# Side-chain replacements in a minibinder against a bacterial HTH hxlR-type domain-containing protein

Target sequence: MRRLEGKWKLVILFHLFGGKLLRFSELERAIPAITQKMLIQQLRQMEADGVVRRIVHHQVPPKVEYGLTDWGQALCPALDAILKWADLREEMNNSET

Starting binder: SLTKKIKVKGLEAEVKYENGEFIVTLRHGGEEETFTFPEFAEADIILDAFFLSMAAGDDEALDEYYEEKPEMERIMRAAEQ

Every structure and binding outcome described here is a computed prediction, not a measurement.

## K4E + E42Q

Is K4E + E42Q expected to enhance or reduce the starting binder's affinity?

It is expected to enhance it. On binder helix 1, Q42 keeps the glutamate's contacts with target W71 and L75 and adds a hydrogen bond to the W71 backbone. A neutral amide, able to donate hydrogen bonds, probably suits this nonpolar patch better. Binder position 4 has no steady target contact either way, though it may contribute indirectly. This mutant becomes the reference, the design to build on and compare against.

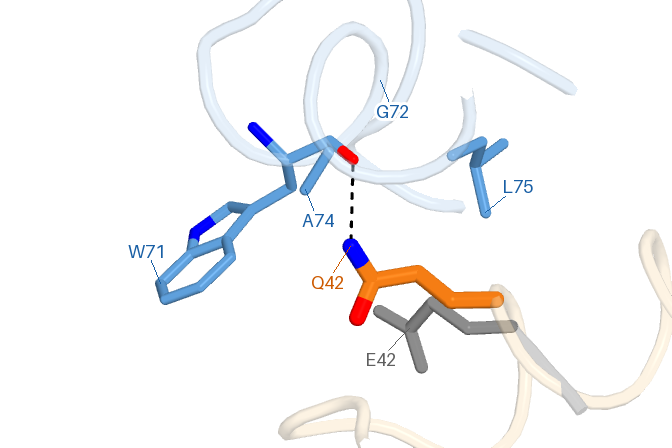
E42Q beside target W71, A74 and L75, with the old side chain gray, the new one orange and target residues blue. Each close-up shows one of several predicted models, with close polar atoms joined by dashes; only those that persist from model to model count as bonds in the text.

## L11F + M54R + E73P

Does L11F + M54R + E73P raise, lower or preserve predicted binding?

It lowers predicted binding sharply. Binder M54 rests against target W85 and A86, which arginine only grazes. P73 gives up a salt bridge to target R2 and may distort helix 2, while position 11 stays off the interface. Either lost contact could matter, and the reference stands.

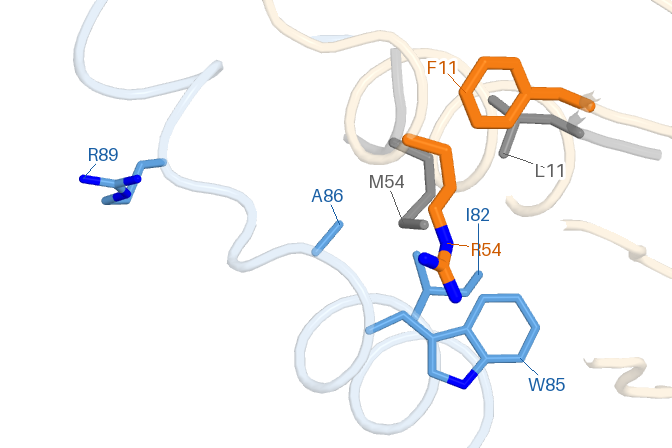
M54R and L11F, shown with target I82, W85, A86 and R89.

## H28V + F37L + A41R

Would H28V + F37L + A41R be expected to outcompete the reference for the target?

Plausibly not; they are predicted to be evenly matched. Binder V28 still touches target W85 but loses histidine's hydrogen bond to it, and position 37 shifts from target L75 to A74. Binder R41 adds a hydrogen bond to the backbone of target D49 and reaches W71. Gains and losses may cancel, and none of these replacements is kept.

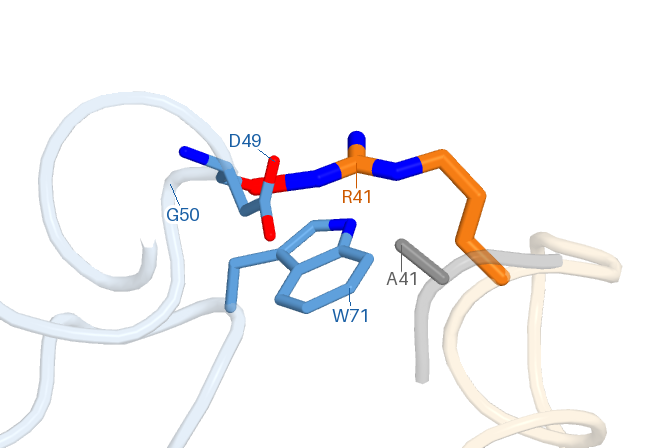
A41R with target D49, G50 and W71.

## F35L + D48A + L52R

Is F35L + D48A + L52R modelled as affinity-enhancing, affinity-reducing or affinity-neutral?

It is modelled as strongly reducing and is dropped. In the reference, binder F35 covers target A78, binder L52 lies against target R3 and G6, and binder D48 skims that glycine. The mutant cannot be placed reliably, so its contacts are unknown. One possible cause is repulsion between the new arginine and target R3.

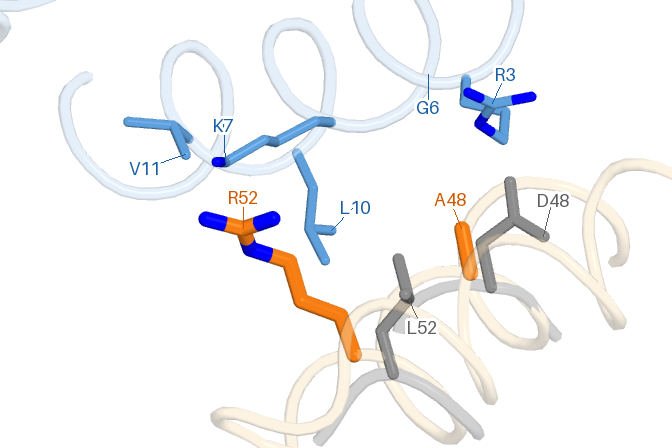
L52R and D48A with target R3, G6, K7 and L10.

## E33D + A41D + D48I

Should we expect E33D + A41D + D48I to leave binding intact or change it?

Expect a large change for the worse, with no dependable model of the complex. Shortening binder E33 may withdraw it from target W85, and A41D puts an acid where alanine meets target D49, inviting repulsion. Binder D48 has little contact to lose, but its replacement could also matter. The reference is unchanged.

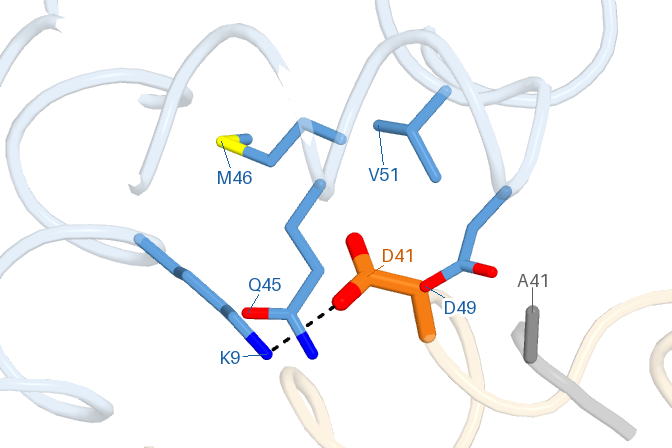
A41D with target K9, M46, D49 and V51.

## S53D + Y66E

With S53D + Y66E in the binder, would the predicted complex be more or less stable?

It is predicted to be less stable, so neither replacement is kept. Binder S53 lightly touches target I82 and A86; aspartate also brushes L10 and L83, bringing a charge into nonpolar surroundings. Binder E66 gains a salt bridge to target R3 but loses tyrosine's contact with R2. The new bridge apparently cannot cover these costs.

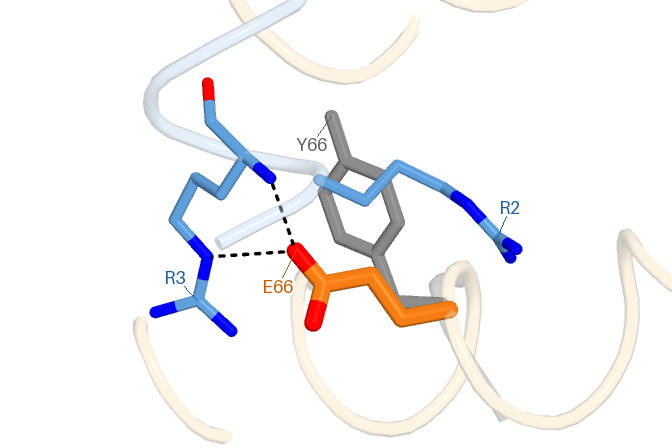
Y66E with target R2 and R3.

## E39S + S53L

Is E39S + S53L expected to be affinity-enhancing or affinity-reducing?

It is expected to be enhancing. Binder L53 settles against target I82 and L83, plausibly filling hydrophobic space that serine leaves open. In the loop before helix 1, position 39 trades a faint contact with the like-charged target D49 for contact with W71. Both replacements may help, and both enter the reference.

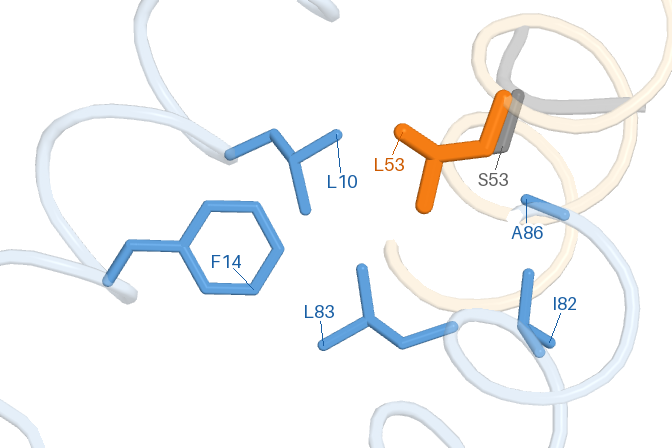
S53L among target L10, F14, I82, L83 and A86.

## L52I + E73D

Is L52I + E73D predicted to raise, lower or preserve binding?

It is predicted to lower it, although both replacements are conservative. Binder D73 retains the salt bridge to target R2. Binder I52 stays on target G6 but exchanges R3 for L10, suggesting that isoleucine, which branches nearer the backbone, fits less well than leucine. The reference holds.

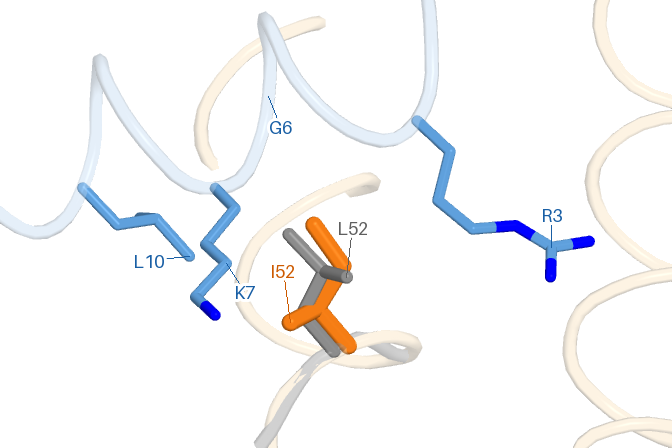
L52I with target R3, G6, K7 and L10.

## F50K + L62Q

Would F50K + L62Q outcompete the reference in the predictions?

No, it is predicted to lose by a wide margin and is discarded. Binder F50 normally sits against target I82 and W85, and binder L62 against target R3. Both replacements make a nonpolar contact polar or charged. That is a likely cause, but no trustworthy bound structure emerges to confirm it.

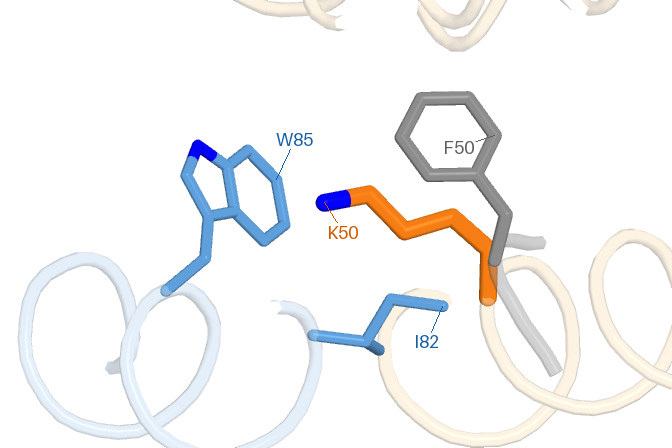
F50K with target I82 and W85.

## A41R + Y66W

How should the predicted effect of A41R + Y66W on affinity be classed: enhancing, reducing or neutral?

The predicted effect is strongly reducing, and the reference stays. Binder R41 again bonds to the backbone of target D49, but binder P38 and S39 leave target W71, and binder I45 leaves target V51. W66 only grazes target R2, whereas tyrosine lies along both R2 and R3. The earlier tolerance of A41R points toward the bulky tryptophan, although that mutant differs at other positions too.

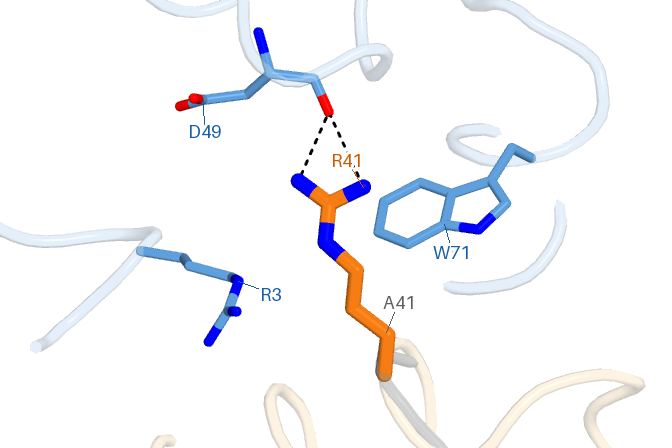
A41R with target R3, D49 and W71, the old binder laid onto the new pose.

## E33L + F37Y + A56P

Should we expect binding to stay the same or change with E33L + F37Y + A56P?

Expect it to change for the better. On binder strand 4, L33 keeps target W85 and adds A81, plausibly extending the hydrophobic interface, while Y37 maintains contact with target L75. Loop residue P56 gives up only a marginal contact with target R89. Elsewhere, binder E31 gains a hydrogen bond to target W85 and binder I45 reaches target L13, though binder F50 leaves target I82. The credit cannot be divided, and all three replacements join the reference.

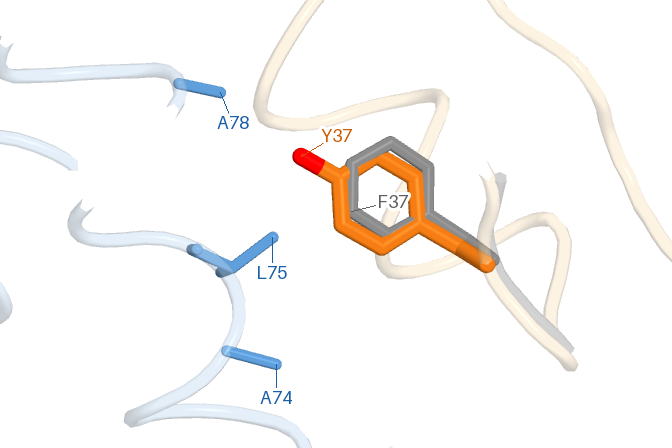
F37Y with target A74, L75 and A78.

## I45E + F50P + Y66M

Would I45E + F50P + Y66M make the modelled complex more or less stable?

It is modelled as far less stable, without a reliable binding arrangement, and is set aside. I45E puts a charge where isoleucine nestles among target L13, V51 and L75. F50P removes a ring from beside target W85 and may disrupt helix 1, while Y66M removes another from target R2 and R3. Any of these could be responsible.

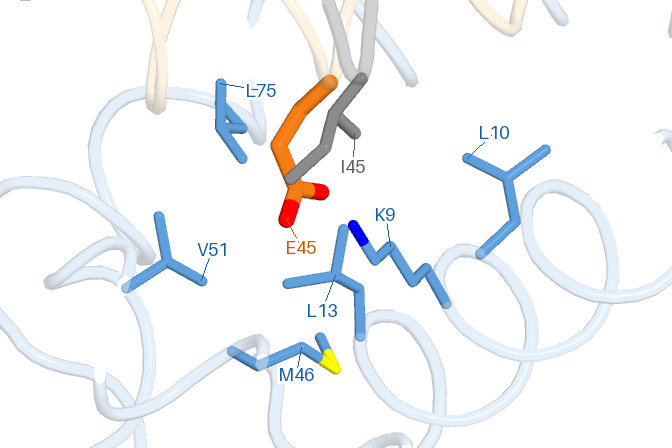
I45E with target L10, L13, V51 and L75, the mutant laid onto the earlier design's pose.

## D48N + D63H + E73M

Is D48N + D63H + E73M expected to enhance affinity or reduce it?

It is expected to reduce it, so the reference remains. Binder H63 loses aspartate's salt bridge to target R3, while binder L62 and Y66 slip off target R3 and R2, respectively. N48 stays peripheral, and position 73 has no steady contact in either design. A looser hold on the target's arginines seems the likeliest explanation.

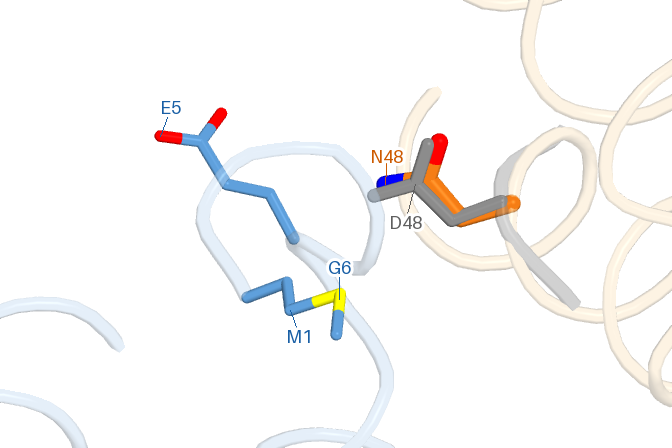
D48N with target M1, E5 and G6.

## Y37E + L53D

Does Y37E + L53D raise, lower or preserve computed affinity?

It lowers computed affinity and is not kept. Binder E37 scarcely reaches target L75, and binder D53 retains only light contact with target I82, L83 and A86. Both acids probably pay to shed water beside surfaces that the larger, uncharged side chains cover well.

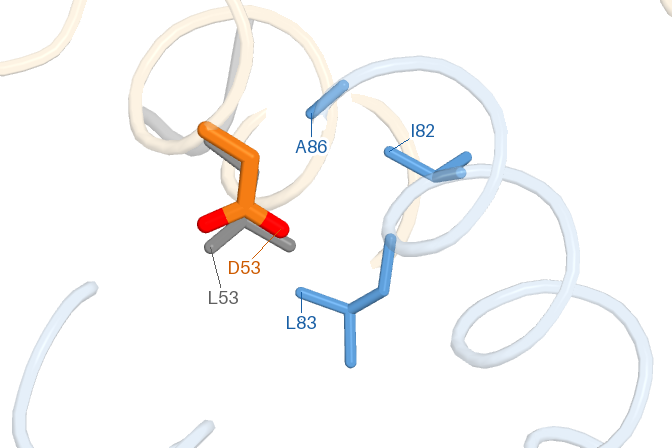
L53D with target I82, L83 and A86.

## S39W + L52S

Would S39W + L52S be predicted to outcompete the reference?

No, it is predicted to fall far behind, leaving the reference in place. Binder W39 touches target W71, as serine does. Binder S52, however, loses leucine's contacts with target R3, G6 and L10. This vacancy probably explains much of the decline, though the bulk of W39 may add to it.

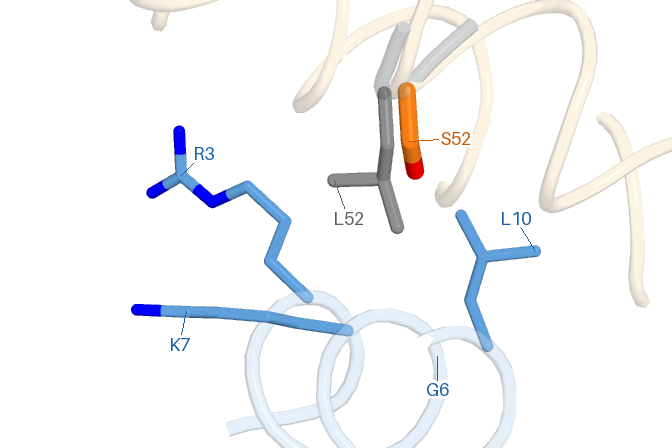
L52S with target R3, G6, K7 and L10.

## D48N + L52F

Which prediction fits D48N + L52F: affinity-enhancing, affinity-reducing or affinity-neutral?

The prediction is affinity-reducing, and the pair is dropped. Binder F52 keeps target R3 and G6 but meets K7 instead of L10, so a flat ring may fit less snugly than leucine. Binder N48 skims target G6 as before, yet it appears in two losing mutants and cannot be assumed harmless.

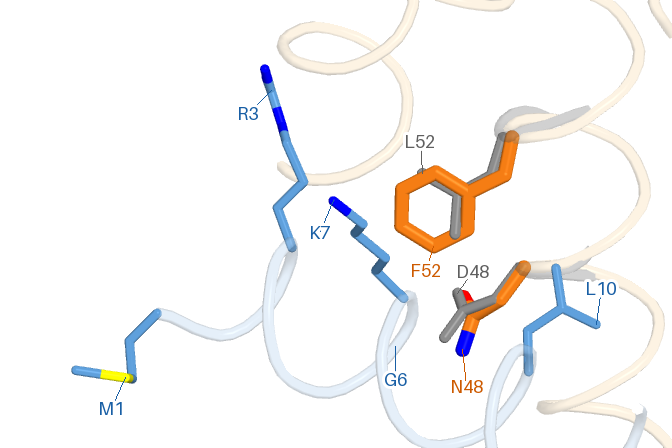
L52F and D48N with target R3, G6, K7 and L10.

## L62G + D63Q

Should we expect L62G + D63Q to leave binding intact or alter it?

Expect it to alter binding much for the worse. Both binder positions now only brush target R3: glycine lacks leucine's nonpolar surface, and glutamine lacks the charge for a salt bridge. Glycine may also loosen helix 2. Neither replacement is kept.

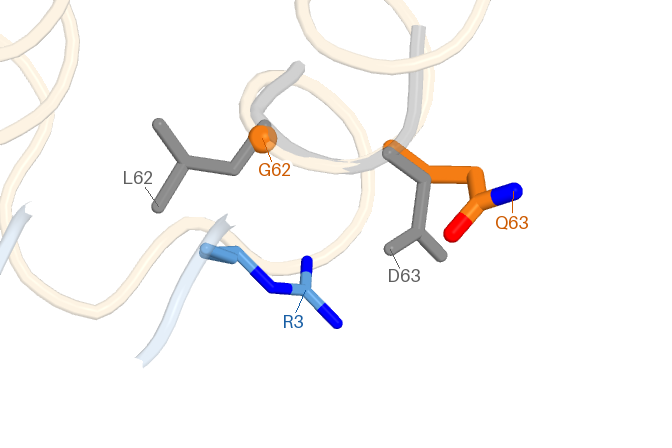
L62G and D63Q with target R3.

## What this target wants from a binder

The best design carries K4E + E33L + F37Y + E39S + E42Q + S53L + A56P and is predicted to bind far better than the start, with a confidently modelled interface.

Final binder: SLTEKIKVKGLEAEVKYENGEFIVTLRHGGEELTFTYPSFAQADIILDAFFLLMAPGDDEALDEYYEEKPEMERIMRAAEQ

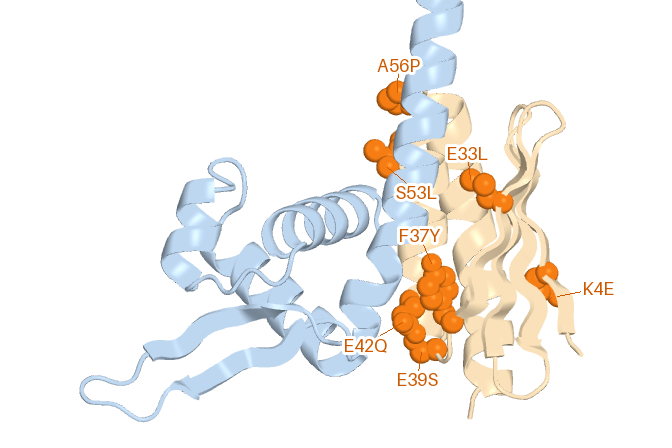
The final complex, with the target pale blue, the binder pale orange and side chains that differ from the start as orange spheres.

The predictions favor a broad hydrophobic face. On binder helix 1, I45, I46, F50, L53 and M54 cover a target surface that includes L13, V51, L75, L79, L83 and W85. Binder strand residues L26, L33, F35 and Y37 extend that cover along the target from L75 to W85. At binder position 52, beside target G6 and L10, shape appears to matter too: mutants carrying isoleucine, phenylalanine, serine or arginine all trail those they are compared with, which keep leucine.

Near target W71, the favored design has uncharged polar residues, S39 and the hydrogen-bonding Q42. Target R3 appears to want both charge and nonpolar cover, supplied by binder D59 and D63 as salt-bridge partners and L62 and Y66 alongside.

The predictions argue against adding charge to the hydrophobic face, removing the partners of target R3, or putting proline or glycine into the binder's helices. Because every mutant combines replacements, these preferences for individual positions remain inferences.